The surface that this nanobody covers is made mostly of helices, with loops at its edges. It mixes small and hydrophobic residues with charged ones, and it belongs to a putative translation initiation inhibitor of the yjgF family from Alphaproteobacteria.

Target sequence: MTIDLIETAEAALPLGHYSQAAAHRGTLYLSGILPVALDGDTLAVRPFDEQVDLVLAHAGAILSKAGATVADIVKVSIYMTDISNWTSFDARYARFVGNHRPARAVIPVPALHHGFDVEIELIAAVKG

Starting nanobody sequence: EVQLVESGGGLVQAGGSLRLSCVASGISLDYYYLAWYRQPPGNERDWVATIFGSYTAYADSVKGRFTVSRDNAKNTLYLQMNSLEPEDTATYYCWDLRYNIWGQGTLVTVSS

Predicted complex (target, then binder):
């Protein structure tokens, strides 16, 4: 079985030595997604809610490129620098996943790269 | 049942404008991941624009000329296409991430 590396210009391209996602044996592993603008700009740190929209939009583009949908998400890990943002994140996240209820963890962290406030990573099921 | 129906395509002269509509049924478009794609004759489907919450993004070939928007009261996604070029000739599709549903497409022909 091979490892398929996923790349799409519909999401922010990697800013380092990693792929947007890797698929192996029917499982898709997304890299941690920071709210980097589509053109790669890391200087504009947007309001938290806009950062959430951006990371979820990148996740959507990467899932689509891999032939997956929201219903295929197995696990979501969410890293926040300020846990008081939990309710605002949860409201937007719930609308993104709809009726689907994947496994989830919300993890407070001291800081994220470039001064961002939220990062997400996903595991999804895909055709191998 | 979720359905997406595109309309507003047609023949237009280069430099002209068109507004495409995508009407959704079975879902609310508020805070929904939606995108426009286009398929030029004899070619693969290309990404055009995405809208999700406050986020919008555009392919480089249409940036500055096309604008994606939505009207939640009409449950409709729009693509405003200005300064059209013959290279914009394609069938345009709207697409929904949650259900992986495509509309039937609407043909845009830009004559020189």
């Amino acid at each position: 079985m091979t490892i398929d590396l996923i790349e799409t210009a519909e999401a922010a391209l990697p800013l380092g030595h990693y792929s947007q996602a890797a698929a192996h044996r029917g499982t898709l592993y997304l890299s941690g997604i920071l709210p980097v603008a589509l053109d790669g700009d890391t200087l504009a740190v947007r309001p938290f809610d806009e950062q959430v929209d951006l990371v979820l939009a990148h996740a959507g583009a990467i899932l689509s490129k891999a032939g997956a949908t929201v219903a295929d998400i197995v696990k979501v890990s969410i890293y926040m620098t300020d846990i008081s943002n939990w309710t605002s994140f949860d409201a937007r996240y719930a609308r993104f996943v709809g009726n689907h209820r994947p496994a989830r963890a919300v993890i407070p962290v001291p800081a994220l790269h470039h001064g961002f406030d939220v990062e997400i990573e996903l595991i999804a099921a895909v055709k191998g | 049942e979720v359905q997406l129906v595109e309309s507003g395509g047609g023949l237009v002269q280069a430099g002209g404008s068109l507004r495409l509509s995508c009407v959704a049924s079975g879902i609310s478009l508020d805070y929904y991941y939606l995108a426009w794609y286009r398929q030029p004759p004899g070619n693969e489907r290309d990404w055009v624009a995405t809208i999700f919450g406050s986020y919008t993004a555009y392919a480089d070939s249409v940036k500055g000329r096309f604008t994606v928007s939505r009207d939640n009261a009409k449950n409709t996604l729009y693509l405003q296409m200005n300064s059209l070029e013959p290279e914009d000739t394609a069938t345009y599709y709207c697409w929904d991430l949650r259900y992986n549903i495509w509309g039937q497409g609407t043909l845009v022909t830009v004559s020189s």

All structures here are computed models, and the binding outcomes drawn from them are predictions rather than measurements. Residues are numbered sequentially along each chain, not by an antibody scheme. Each step makes one swap in the best design so far, within the binder's CDR1, CDR2 or CDR3 loop, and is compared with that design.

## Step 1: Asp30 to Glu

Does swapping Asp30 to Glu in CDR1 make the association with the target less stable? Yes, it is predicted to become less stable.

Asp30 forms a salt bridge with the target's Arg95. Glutamate keeps the negative charge but carries it one carbon farther out, and the variant has no reliable modeled position on the target. This suggests that reach matters as well as charge. Asp30 stays.

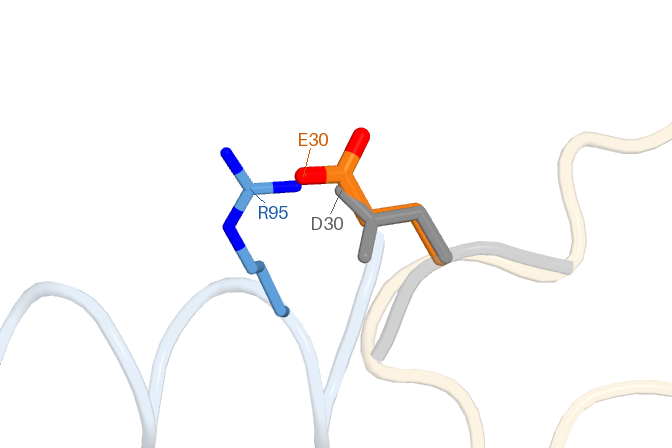
Asp30 to Glu beside the target's Arg95, with the old side chain in gray, the new one in orange and the target in blue. Dashes in these pictures mark polar contacts in a single prediction; the text goes by what most predictions agree on, which may be fewer bonds.

## Step 2: Arg98 to Asn

Will swapping Arg98 to Asn in CDR3 let the binder engage the target more strongly? No, it is expected to engage about as strongly.

Arg98 hydrogen-bonds to the backbone of the target's Arg95, while asparagine bonds to the backbone of neighboring Phe96. One polar contact seems to stand in for the other, and the swap is not carried forward.

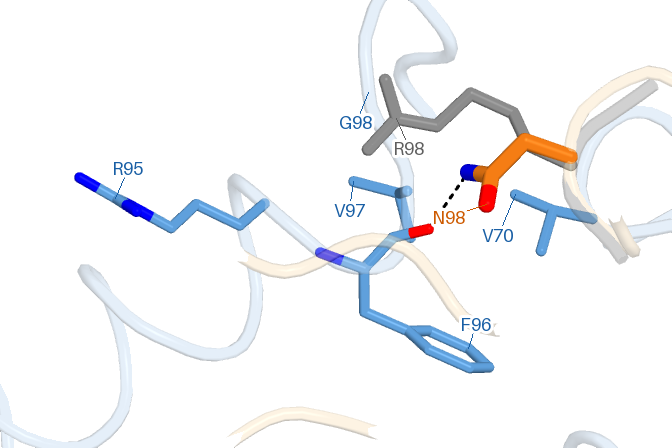
Arg98 to Asn, with the target's Val70, Arg95 and Phe96.

## Step 3: Leu97 to Thr

Imagine a binder that differs from the best design so far only by Leu97 to Thr in CDR3. How would its affinity compare? Its predicted affinity is lower.

Leu97 rests in a hydrophobic patch formed by the target's Gly60, Val70 and Phe96. The shorter, more polar threonine only grazes Gly60 and Thr69. Elsewhere, the binder's Tyr33 and Arg98 lose hydrogen bonds to the target backbone, while its Tyr31 gains a bond to target Arg92 and its Arg98 meets target Val70. These gains apparently fail to cover the losses, and Leu97 stays.

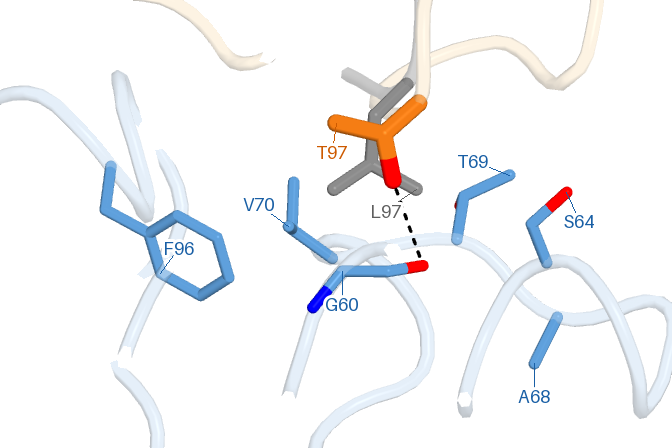
Leu97 to Thr, with the target's Gly60, Thr69, Val70 and Phe96.

## Step 4: Phe52 to Lys

Suppose Phe52 to Lys is introduced into CDR2. What happens to binding? It is predicted to weaken greatly.

The ring of Phe52 lies against the target's Asp53, Leu56, Ala57 and Phe96. With lysine, no dependable arrangement of the complex emerges. Lysine could in principle pair with Asp53, but the rest of this patch is nonpolar and probably suits a flat ring better than a flexible, charged chain. Phe52 is kept.

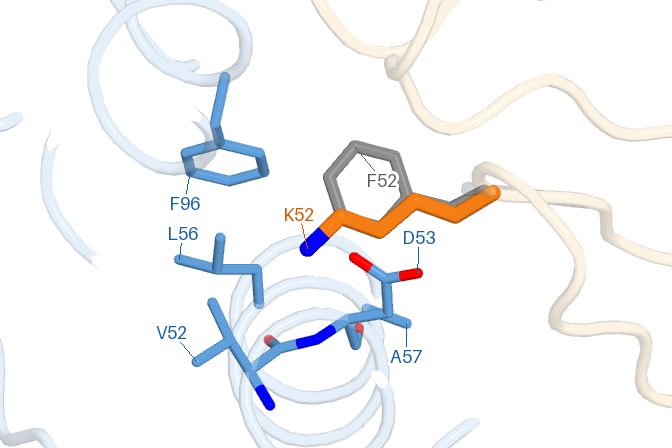
Phe52 to Lys, laid onto the earlier design's pose, with the target's Asp53, Leu56, Ala57 and Phe96.

## Step 5: Tyr31 to Trp

Does swapping Tyr31 to Trp in CDR1 make the complex less stable? No, its computed stability is about the same.

Tyr31 hydrogen-bonds to the target's Asp53 and nestles against that residue, Arg92 and Arg95. Tryptophan gives up Asp53 but still lies against both arginines. Aromatic rings pair well with arginine side chains, so the broader ring may make up for the missing bond. The design keeps Tyr31.

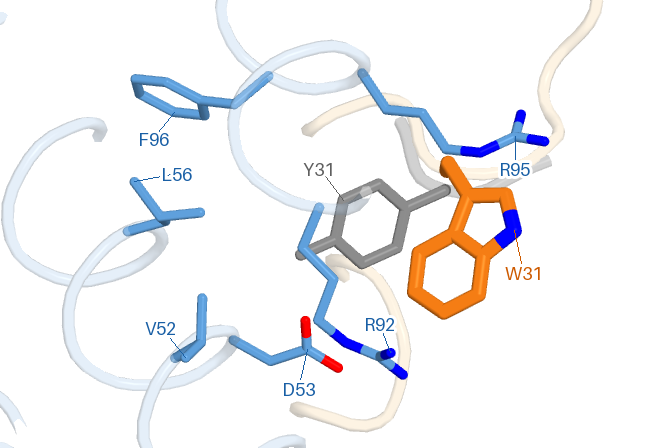
Tyr31 to Trp, with the target's Asp53, Arg92 and Arg95.

## Step 6: Tyr31 to Lys

Will swapping Tyr31 to Lys let the binder hold the target more strongly? No, it is predicted to hold far less strongly.

The ring that meets the target's Asp53, Arg92 and Arg95 is gone, and the variant cannot be placed with any certainty. A positive charge beside the arginines is likely to be repelled. Since tryptophan is tolerated, an aromatic face seems to be the useful feature here. Tyr31 remains.

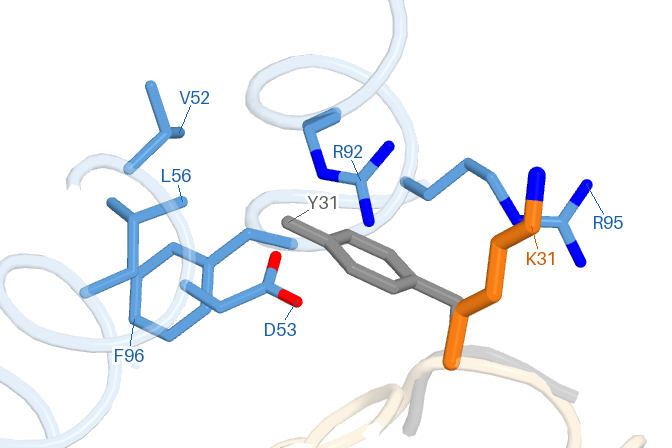
Tyr31 to Lys, overlaid on the earlier design's pose, with the target's Asp53, Arg92 and Arg95.

## Step 7: Tyr33 to Asp

Picture the best design so far with only Tyr33 to Asp changed, in CDR1. How would its affinity compare? The predicted affinity is much lower.

Tyr33 covers the target's Ala57 and Gly60 and hydrogen-bonds to the backbone of Ala61. Such small residues leave a helix open to a large ring. Aspartate is probably too short to do the same job and brings charge to a nonpolar spot, though the modeled complex is too uncertain to show its contacts. Tyr33 stays.

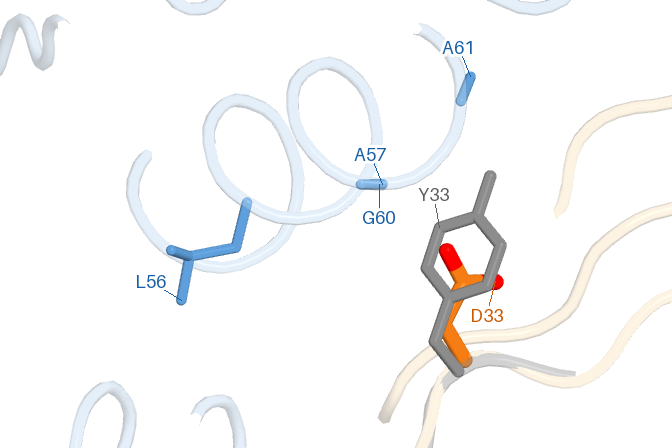
Tyr33 to Asp, laid onto the earlier design's pose, with the target's Ala57, Gly60 and Ala61.

## Step 8: Asp30 to Trp

Suppose the binder receives Asp30 to Trp. What happens to its binding? It is expected to weaken sharply.

Tryptophan cannot form aspartate's salt bridge with the target's Arg95, and the variant finds no convincing position. A ring can stack on arginine, but here the lost charge, the added bulk or both seem to outweigh any such benefit. The swap is dropped.

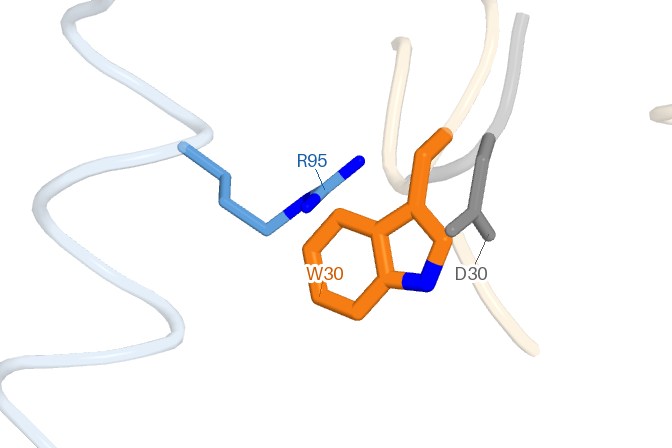
Asp30 to Trp, overlaid on the earlier design's pose, beside the target's Arg95.

## Step 9: Phe52 to Asp

Does swapping Phe52 to Asp make the association less stable? Yes, it is predicted to be far less stable.

The swap removes the ring covering the target's Leu56, Ala57 and Phe96 and would put a negative charge near its Asp53. No trustworthy bound arrangement results. With both lysine and aspartate faring badly, lost hydrophobic contact is the likeliest shared cause. Phe52 stays.

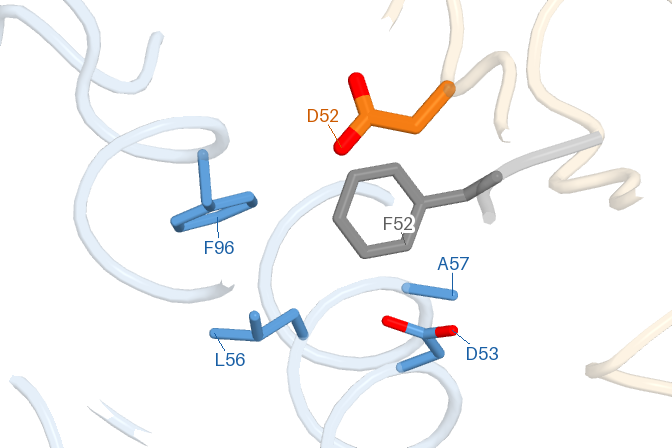
Phe52 to Asp, with the target's Asp53, Leu56, Ala57 and Phe96.

## Step 10: Ala57 to Met

Will swapping the binder's Ala57 to Met in CDR2 let it engage more strongly? No, the prediction is that it engages less strongly.

This alanine only brushes the target's Leu38, in a loop. Methionine offers more hydrophobic surface, yet the binder's placement becomes uncertain. There may be too little room for a long side chain, and the swap is set aside.

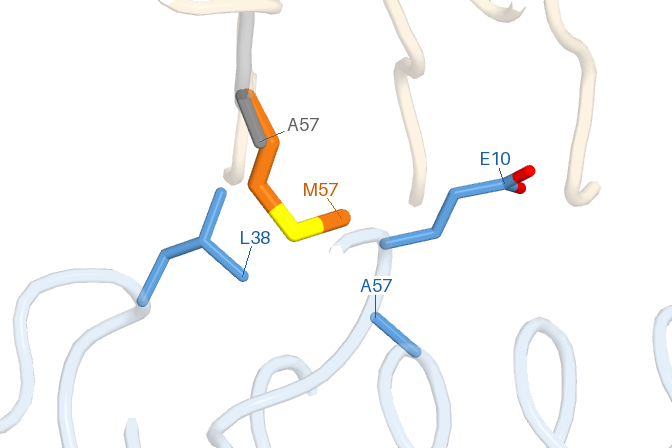
The binder's Ala57 to Met, laid onto the earlier design's pose, with the target's Glu10, Leu38 and Ala57.

## Step 11: Leu97 to Ala

Imagine a version that differs from the best design so far only by Leu97 to Ala. How would its affinity compare? Its computed affinity is far lower.

Alanine's methyl group is unlikely to span the target's Gly60, Val70 and Phe96 as leucine does, and the model gives no clear binding arrangement. Together with the threonine result, this suggests that the position needs enough nonpolar bulk to fill the patch. Leu97 is retained.

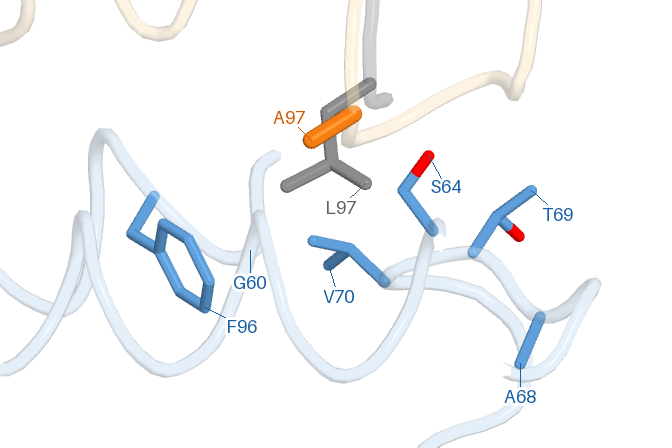
Leu97 to Ala, with the target's Gly60, Val70 and Phe96.

## Step 12: Asp30 to Ser

Suppose Asp30 to Ser is introduced. What becomes of binding? It is predicted to become much weaker.

Serine is small and polar but has no charge to offer the target's Arg95, and the variant cannot be positioned reliably. Both neutral replacements cost more than glutamate does, which points to the salt bridge as aspartate's main contribution. Asp30 stays.

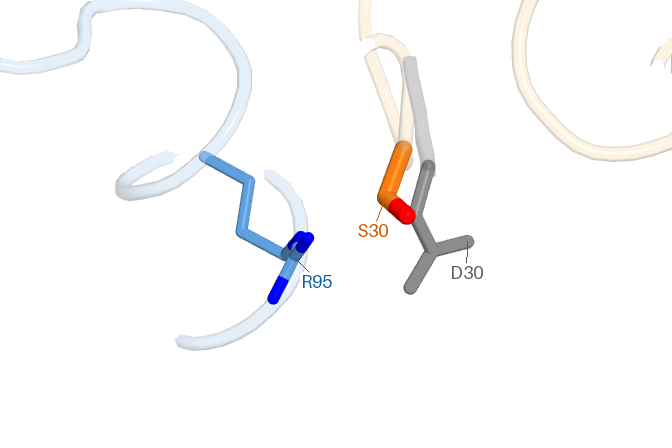
Asp30 to Ser, laid onto the earlier design's pose, beside the target's Arg95.

## Step 13: Arg98 to Gln

Does swapping Arg98 to Gln make the complex less stable? No, it is predicted to become more stable.

Arginine's hydrogen bond to the backbone of the target's Arg95 gives way to faint contacts with Thr69, Val70, Arg95 and Phe96. These do not explain the gain. Removing a positive charge near Arg95 may help, but asparagine does that too without benefit, so length or shape may also matter. Gln98 joins the best design so far.

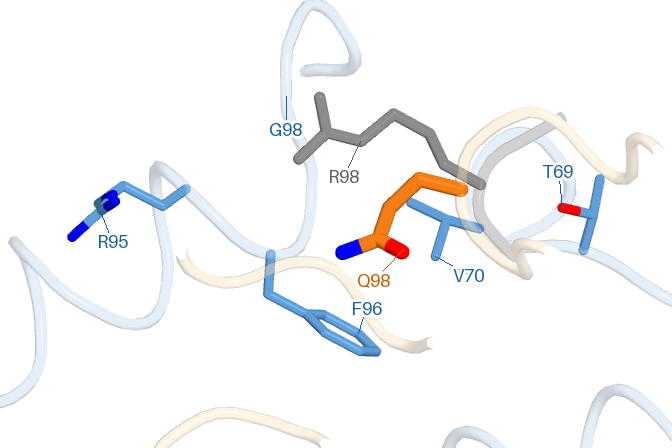
Arg98 to Gln, with the target's Thr69, Val70, Arg95 and Phe96.

## Step 14: Thr56 to Ile

Will swapping Thr56 to Ile in CDR2 let the binder engage the target more strongly? Yes, it is expected to engage more strongly.

Neither residue makes lasting contact with the target, so the interface offers no direct explanation. Isoleucine keeps threonine's branched shape without its hydroxyl and might steady the loop carrying the binder's Phe52, Ser54 and Tyr55. Ile56 is carried forward alongside Gln98.

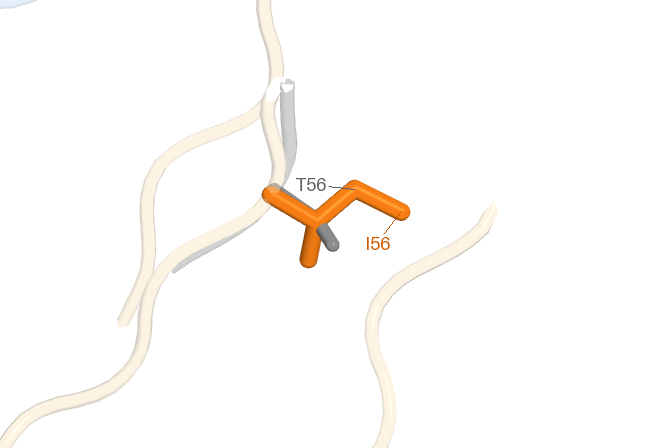
Thr56 to Ile, with no target residue close enough to be drawn.

## Step 15: Leu97 to Trp

Consider a binder that differs from the best design so far only by Leu97 to Trp. How would its affinity compare? Its predicted affinity is lower.

Tryptophan keeps leucine's contacts with the target's Gly60, Val70 and Phe96, reaches Leu63, Ser64 and Thr69, and hydrogen-bonds to the backbone of Ala68. However, the binder's framework residue Tyr37 no longer presses against target Glu10. The large ring may shift the binder, gaining local contact at the expense of the overall fit. Leu97 stays.

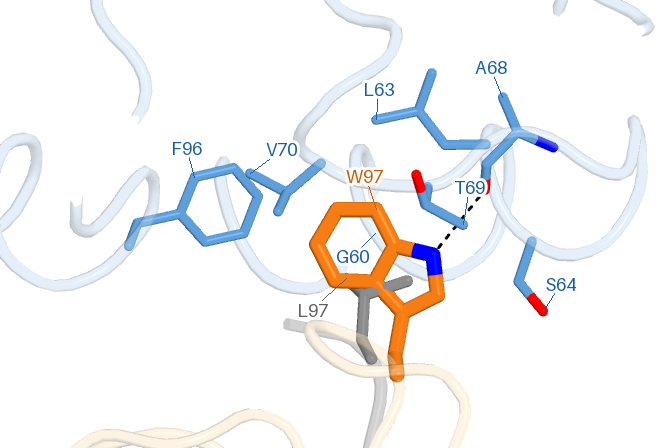
Leu97 to Trp, with the target's Gly60, Leu63, Ser64, Ala68, Thr69, Val70 and Phe96.

## Step 16: Ala57 to Gly

Suppose Ala57 to Gly is made in the binder. What happens to binding? It is predicted to improve.

Glycine, like alanine, only skims the target's Leu38, so no new contact accounts for the gain. Since methionine goes the other way, less bulk or a freer backbone may help CDR2 settle. Gly57 is kept, together with Ile56 and Gln98.

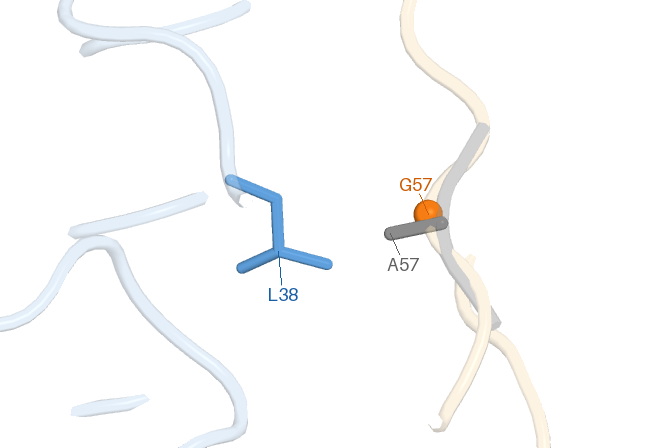
The binder's Ala57 to Gly, beside the target's Leu38.

## Step 17: Tyr32 to Asn

Does swapping Tyr32 to Asn in CDR1 make the association less stable? No, the modeled association becomes more stable.

Neither side chain touches the target consistently, which leaves the cause open. The position lies between the binder's Tyr31 and Tyr33, so the swap may alter how the loop presents those rings. Asn32 enters the best design so far.

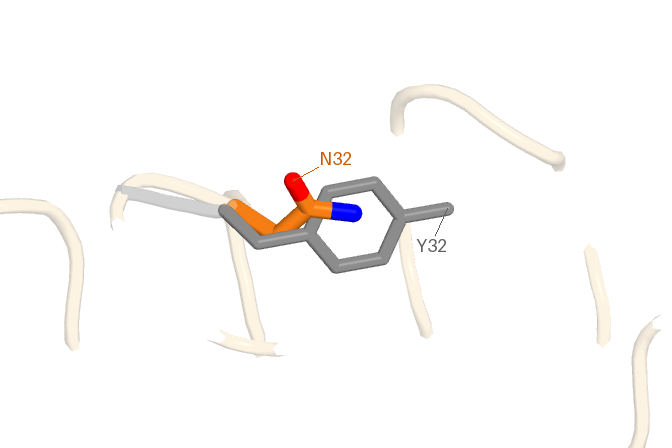
Tyr32 to Asn, with no target residue near enough to appear.

## Step 18: Ser54 to Thr

Will swapping Ser54 to Thr in CDR2 let the binder grip the target more strongly? No, its predicted grip is about the same.

Ser54 hydrogen-bonds to the target's Asp53 through both backbone and side chain. Threonine preserves these bonds and also leans against target Glu50. The shared hydroxyl probably explains the similar result, with the added contact worth little. Ser54 stays.

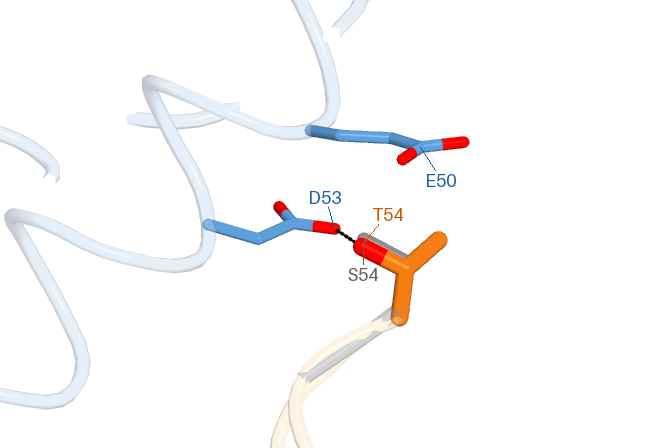
Ser54 to Thr, with the target's Glu50 and Asp53.

## The resulting design and what the target favors

The best design overall is the one from step 17, which combines Tyr32 to Asn, Thr56 to Ile, Ala57 to Gly and Arg98 to Gln. It is predicted to bind far better than the starting nanobody, and its interface is modeled with confidence.

Final sequence: EVQLVESGGGLVQAGGSLRLSCVASGISLDYNYLAWYRQPPGNERDWVATIFGSYIGYADSVKGRFTVSRDNAKNTLYLQMNSLEPEDTATYYCWDLQYNIWGQGTLVTVSS

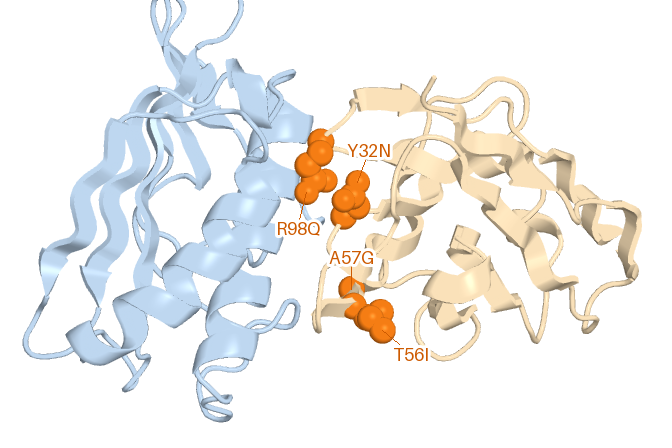
The whole final complex, with the target in pale blue, the binder in pale orange and the side chains that differ from the start as orange spheres.

The predictions favor keeping the binder's central contacts. Position 30 needs a short acidic side chain for the target's Arg95, and position 31 an aromatic ring, tyrosine or tryptophan, against target Arg92 and Arg95. The binder's Tyr33 suits the small helix residues around target Gly60, and its Phe52 suits the nonpolar patch at target Leu56, Ala57 and Phe96. Position 97 does best with a medium-sized hydrophobic residue, leucine, against target Gly60, Val70 and Phe96.

Around these, serine or threonine at binder position 54 bonds to target Asp53. The binder's Tyr55 meets target Leu54 and Ala57, its Trp95 meets Ser64, and its framework Tyr37 and Trp47 together cover Glu10 and Leu38, although no swap tests these residues.

The predictions argue against charged replacements for the rings at binder positions 31, 33 and 52, a neutral or longer residue at 30, a smaller or much larger one at 97, and bulk at 57. They favor leaving the close contacts intact and tuning neighbors that touch the target lightly or not at all, with asparagine at 32, isoleucine at 56, glycine at 57 and glutamine at 98.